The binder covers a helical face of its target, a chemoreceptor zinc-binding domain-containing protein from Rhodobacterales. Glycine, alanine, serine and threonine leave the middle of this face low, with larger aromatic and basic side chains around it. The binder, a 92-residue minibinder, lies across it with a β-sheet and the adjoining loops.

Target sequence: MSTPEIYQKLTDAIGAHGAWKHRLRVAVHMNDRQDLVKDAGDHHNCAFGRWLDGLSPEVRGSQEAQETIRRHAEFHSKASKVAQKIVLGQKDLALALLDAEFSEASKVLTSAVSRWKFAVSR

Starting binder sequence: MEKRERLRRLIEELRKRMREVFRRLLREAKKGGYVNININIDGVLVYFYYDPIFDDLEVQLIVPDDEEEKEILLKEVEELLKEMKKKLKKLR

Predicted starting complex, target first:
């Protein structure tokens, strides 16, 4: 896989995962997100997760790729926790998780992806 | 380019680009929903996240290899963000 292709995929991932806070916050207010829990929790089945799973051992072996894989799984874990509270009708707890540990996981993932973008740009 | 000169230039460019980004955020937000805009200023990445439904504007700054520069630029971003949020309230 070429460096420009990796760079573009990492750029797309930032955009796609950046929208999750909005998606989860809307779901708190709409009170109907059965498929939300499925989508939030399955980091292997989102487009970026599938792309990560398909990478060669050489590309996956880099420190930046490994950190991104770990932070991506953590991101979806935190998103799933928020989604589970939404489904249970626990709106105050869902918002607390969203603004605390989910928001932190989102920033950490964006930082890891950005470090990988810097690494492939050099 | 010297570090102080680079930082002064980055701050000036950041201020200029923030006004442009603010206008873009408003235009794209009128189409509905969440807006994500990113810019690159000489290697400094700035991500803007705007949710017009909840009036939530966030900015994340990524500065490679310089914690001192990051701290200074973060203060500038925080000041500019307060100004942008104030202008958003006046438009509402």

At the start, binder Tyr34, Tyr49, Asp51 and Phe54 follow the target from Gly18 to His29, while binder Asp56 and Glu58 pair with target Arg25 and Lys21. Binder Tyr47 spans target Ile14, Thr110 and Ser114, and binder Leu45, Gln60, Ile62 and Pro64 cover the stretch from Lys107 to Phe118.

Every structure and binding outcome here comes from computation, not experiment. Each variant is compared with the template, the best design so far.

## Variant 1: E58W

E58W is predicted to impair binding. Binder Glu58, on strand 3, forms a salt bridge with target Lys21. Tryptophan removes the charge and adds a bulky ring, and either could account for the loss. The variant cannot be placed reliably on the target, so its new contacts are unknown.

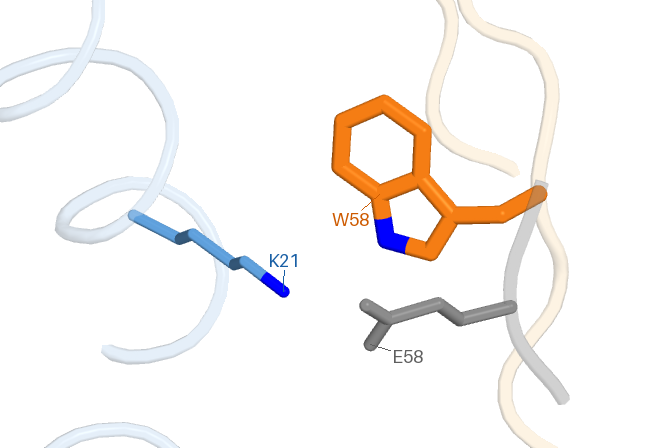
E58W beside target Lys21, with the old side chain in gray, the new one in orange and the target residue in blue. Dashes in these pictures mark polar contacts in a single prediction; some don't hold up in repeat predictions, and the text doesn't count them.

## Variant 2: L45I

L45I comes out behind in the prediction. Binder Leu45, on strand 2, rests against target Phe118, whereas the isoleucine variant has no well-defined binding position. Both side chains are hydrophobic and equal in size, so branching closer to the backbone may fit less well in these surroundings.

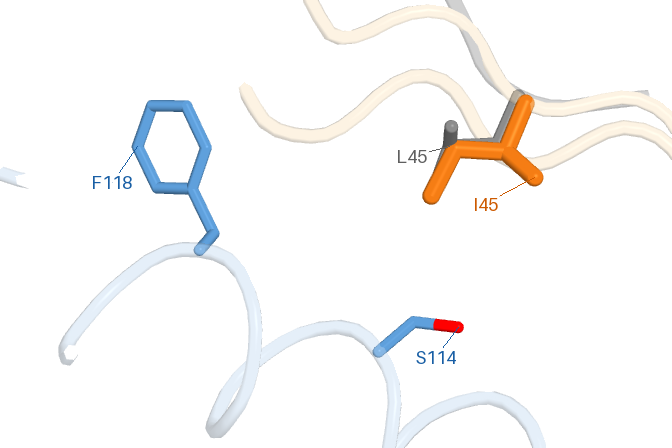
L45I with target Ser114 and Phe118.

## Variant 3: Y34T+E58A

With Y34T+E58A, the design is expected to be a much weaker binder. Binder Tyr34 reaches from a loop over target Gly18, Ala19 and His22 and hydrogen bonds to the Gly18 backbone. Threonine is probably too short to do this, and alanine at 58 cannot pair with target Lys21. No dependable complex emerges, and the cost cannot be divided between the mutations.

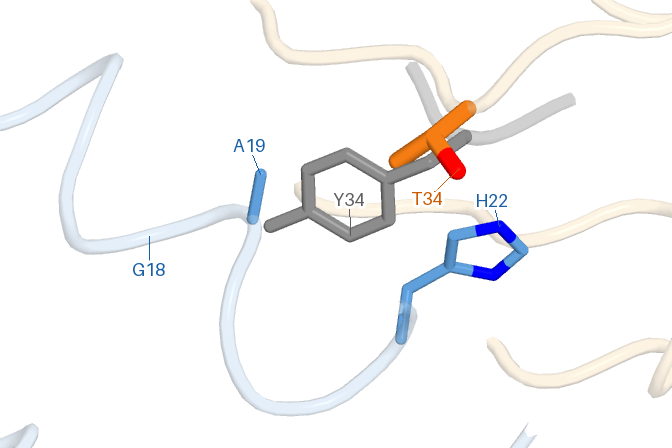
Y34T, with the variant laid onto the template's pose, near target Gly18, Ala19 and His22.

## Variant 4: Y47K

Y47K is predicted to impair binding severely. Binder Tyr47, on strand 2, lies against target Ile14 and Thr110 and hydrogen bonds to Ser114. The variant's placement is uncertain, but lysine likely suits this partly hydrophobic patch poorly, since it replaces a flat ring with a flexible, positively charged chain.

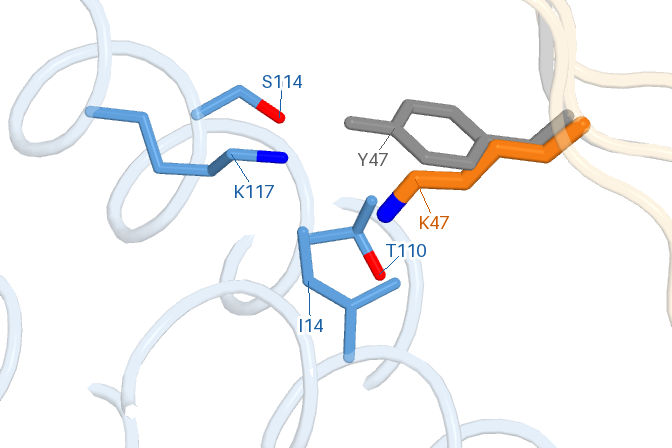
Y47K, overlaid on the template's pose, with target Ile14, Thr110, Ser114 and Lys117.

## Variant 5: Q60M

In the prediction, Q60M comes out far behind. Binder Gln60, on strand 3, touches target Lys107 and Thr110 and hydrogen bonds to Ser111 and the Lys107 backbone. Methionine has a similar reach but no amide, which suggests that the polar end matters. The modelled complex is too uncertain to show what methionine touches.

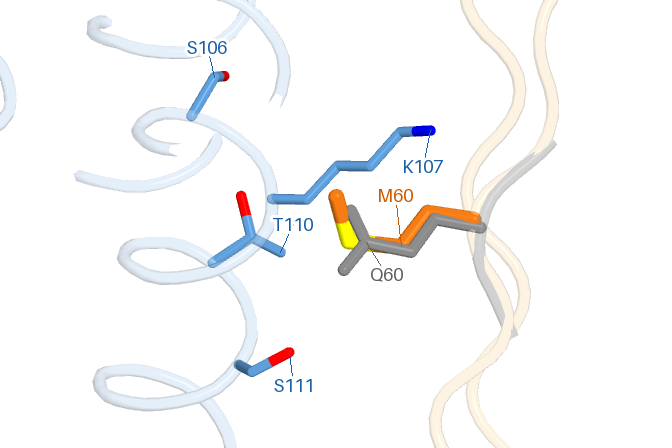
Q60M, superimposed on the template's pose, with target Lys107, Thr110 and Ser111.

## Variant 6: Q60Y

Q60Y is expected to give a weaker binder. Tyrosine can form hydrogen bonds, but its hydroxyl sits at the end of a long, rigid ring and probably cannot reproduce the glutamine's links to target Lys107 and Ser111. No trustworthy arrangement is available to check this, and the starting design remains the template.

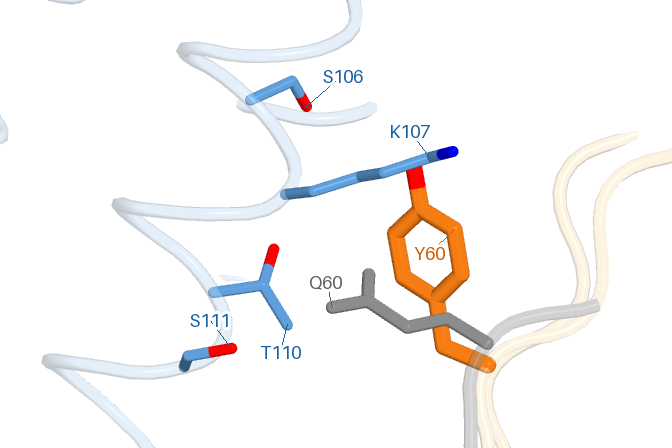
Q60Y among target Ser106, Lys107, Thr110 and Ser111.

## Variant 7: Y47H+I62V

Y47H+I62V is predicted to improve binding and becomes the template. Binder His47 keeps the tyrosine's contacts with target Ile14 and Thr110 and its hydrogen bond to Ser114. On strand 3, binder Val62 meets target Ser111, Ser114 and Phe118, just as isoleucine does.

Elsewhere, binder Tyr49 gains contact with target Lys21, while binder Tyr34 loses its packing and hydrogen bond at target Gly18. Smaller side chains serving the same partners may let the sheet settle more comfortably, but neither mutation can be credited alone.

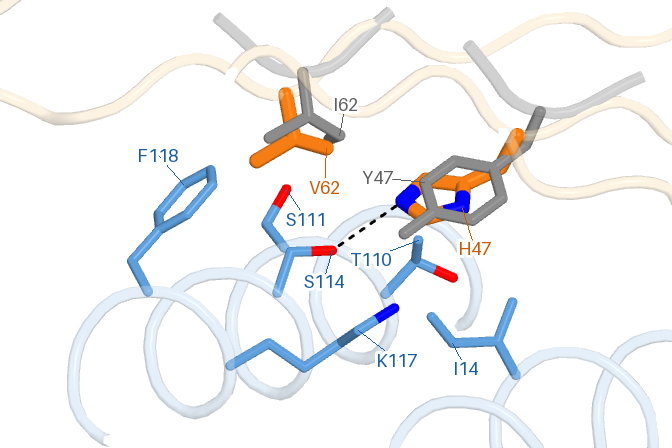
Y47H+I62V with target Ile14, Thr110, Ser111, Ser114 and Phe118.

## Variant 8: Y34K+E58I

Y34K+E58I falls far behind the template in the prediction. It removes the binder ring that leans on target Ala19 and His22, along with the carboxylate that pairs with target Lys21. Both mutations also make the binder more positive opposite a basic part of the target. That is a plausible cause, although the variant has no reliable placement and the two effects are not separated.

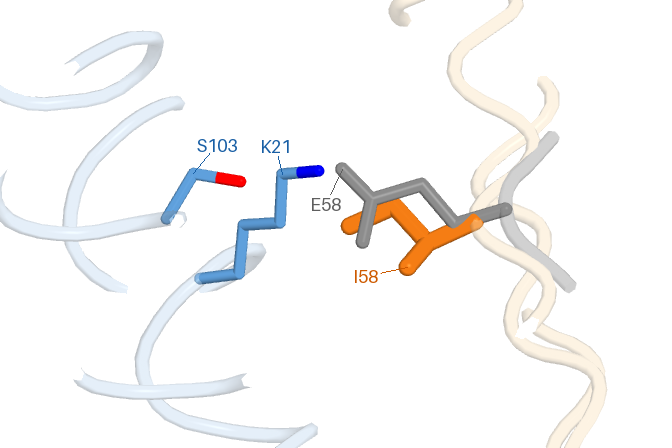
E58I, with the variant laid onto the template's pose, near target Lys21 and Ser103.

## Variant 9: N36Y

N36Y is expected to make a much stronger binder and is carried forward. Binder Asn36, on strand 1, touches only target Gly15, whereas Tyr36 covers Ile14 as well. Glycine leaves the helix surface exposed, and a flat ring is probably a good way to cover it.

Neighbouring contacts change too. Binder Tyr34 returns to target Gly18 and hydrogen bonds to the Ala19 backbone, and binder Tyr49 trades target Lys21 for Gly18. The gain may therefore belong to the whole group of tyrosines.

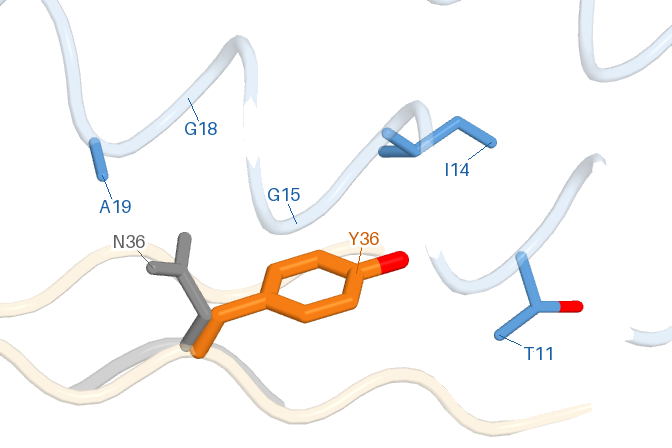
N36Y over target Thr11, Ile14, Gly15, Gly18 and Ala19.

## Variant 10: Y36I

Y36I is predicted to impair binding sharply. Binder Ile36 touches target Gly18 instead of Ile14 and Gly15. Hydrogen bonds also disappear from binder Tyr34, His47 and Tyr49 to the target's Ala19 backbone, Ser114 and Thr110, respectively. Hydrophobicity alone seems insufficient here, and the tyrosine, which stays, may help seat the whole sheet.

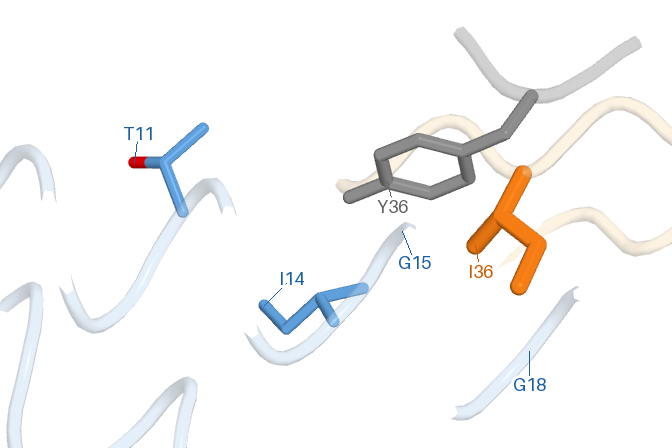
Y36I with target Thr11, Ile14, Gly15 and Gly18.

## Variant 11: P64E

P64E leaves predicted binding about the same and is not adopted. In this binder loop, Glu64 keeps the proline's contact with target Phe118 and adds a salt bridge to Arg122. Binder Asn40 gains a hydrogen bond to target Tyr7, while binder Val62 loses touch with target Ser111. The gains may be offset by that loss, or by giving up proline's rigidity.

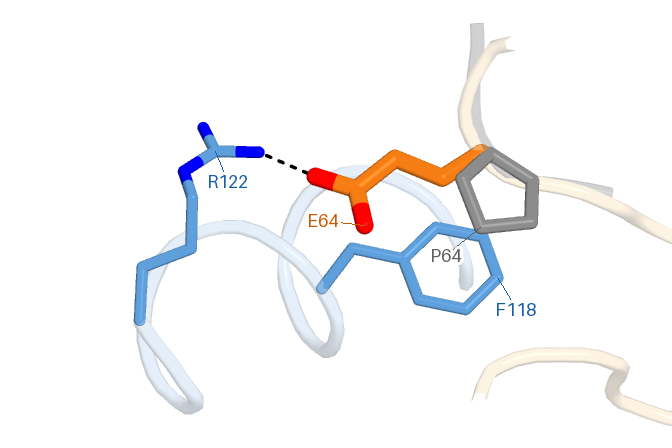
P64E beside target Phe118 and Arg122.

## Variant 12: V62F

V62F comes out ahead in the prediction and enters the template. Binder Phe62 retains target Ser114 and Phe118 as partners and reaches Arg115 in place of Ser111. Binder Asn40 gains a hydrogen bond to target Tyr7, while binder Leu45 leaves target Phe118 and binder Gln60 loses its bond to target Ser111. A broad ring against the arginine and phenylalanine side chains appears to outweigh those losses.

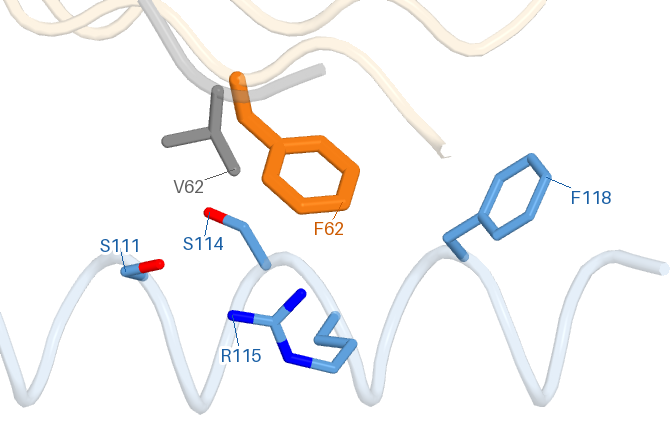
V62F with target Ser111, Ser114, Arg115 and Phe118.

## Variant 13: L45I

On this template, L45I comes out about level in the prediction, so leucine stays. Binder Leu45 now sits against target Ser114 and Lys117, which isoleucine only grazes, and binder Glu58 gains packing against target Lys21. The mutation may cost less than in variant 2 because position 45 no longer helps cover target Phe118.

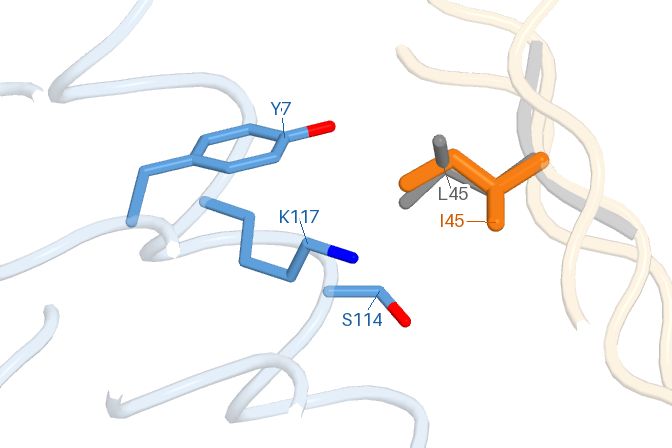
L45I near target Tyr7, Ser114 and Lys117.

## Variant 14: P64E

P64E is now expected to yield a far weaker binder. Binder Glu64 still touches target Phe118, as proline does, but the Arg122 salt bridge of variant 11 is absent, and binder Leu45 loses contact with target Lys117. With binder Phe62 nearby, the loop may pay for losing proline without a compensating charge pair. These contacts only partly explain so large a drop.

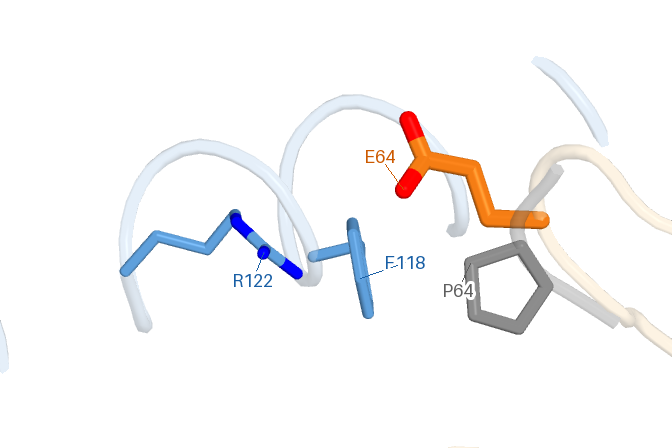
P64E with target Phe118 and Arg122.

## Variant 15: G33P

Predicted binding is essentially unchanged by G33P, and the template keeps glycine. Binder Gly33, in a loop, has no lasting contact with the target, while Pro33 meets target His22. Binder Tyr34 and Asp51 already engage that histidine, so further contact may add little.

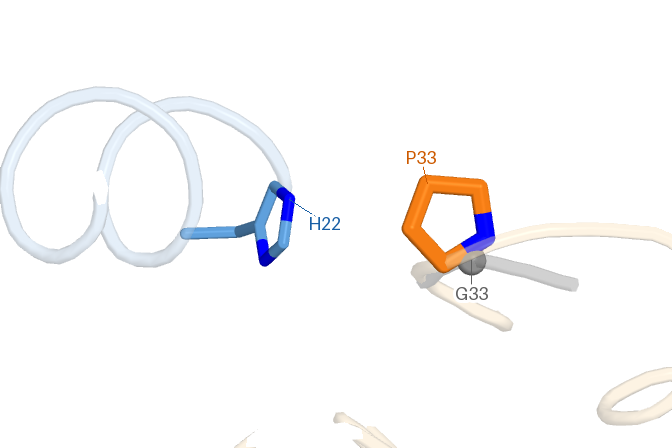
G33P next to target His22.

## Variant 16: F62I

F62I is predicted to impair binding greatly. Binder Ile62 holds on to target Ser114 but loses the ring's contacts with Arg115 and Phe118. Binder Tyr34 also loses target Gly18 and its bond to the Ala19 backbone, and binder Leu45 leaves target Ser114. A new contact between binder Asp56 and target His22 does not make up for this. Such scattered changes suggest that the sheet shifts when isoleucine replaces the ring.

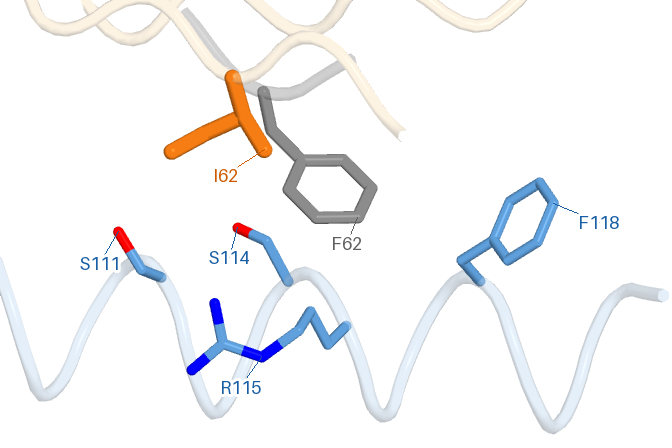
F62I with target Ser111, Ser114, Arg115 and Phe118.

## The final design

The best design is variant 12, which carries N36Y+Y47H+I62F relative to the start. It is expected to be a much stronger binder than the starting design, and its interface is modelled with confidence.

Final binder sequence: MEKRERLRRLIEELRKRMREVFRRLLREAKKGGYVYININIDGVLVHFYYDPIFDDLEVQLFVPDDEEEKEILLKEVEELLKEMKKKLKKLR

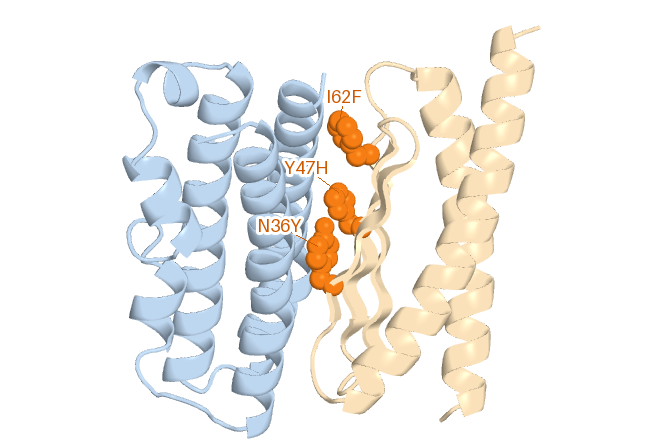
The final complex, with the target in pale blue, the binder in pale orange and the side chains of N36Y+Y47H+I62F as orange spheres.

## What this target wants from a binder

The predictions favor aromatic rings at binder positions 36 and 62, each supported by a single mutation toward the ring and another away from it. Tyr36 covers target Ile14 and Gly15, and Phe62 covers target Ser114, Arg115 and Phe118. Isoleucine is a poor substitute for either.

Between them, binder position 47 appears to need a ring that can hydrogen bond to target Ser114. Tyrosine and histidine both do so, though the switch to histidine is tested only together with I62V. Binder position 60 favors glutamine, which bonds to the target's Lys107 backbone, over methionine or tyrosine.

Binder position 58 favors an acid facing target Lys21, which binder Asp56 also pairs with in the final design. Binder Tyr34, over target Gly18, Ala19 and His22, looks worth keeping, although it is only ever replaced together with Glu58.

The predictions argue against lysine at binder position 47, against removing the charge at 58, and against glutamate in place of Pro64 once Phe62 is present. Extra contacts from loop positions 33 and 64 bring no computed gain. Around target Phe118, the effect of mutating binder position 45 or 64 depends on the rest of the design, so such mutations need reassessing whenever the template changes.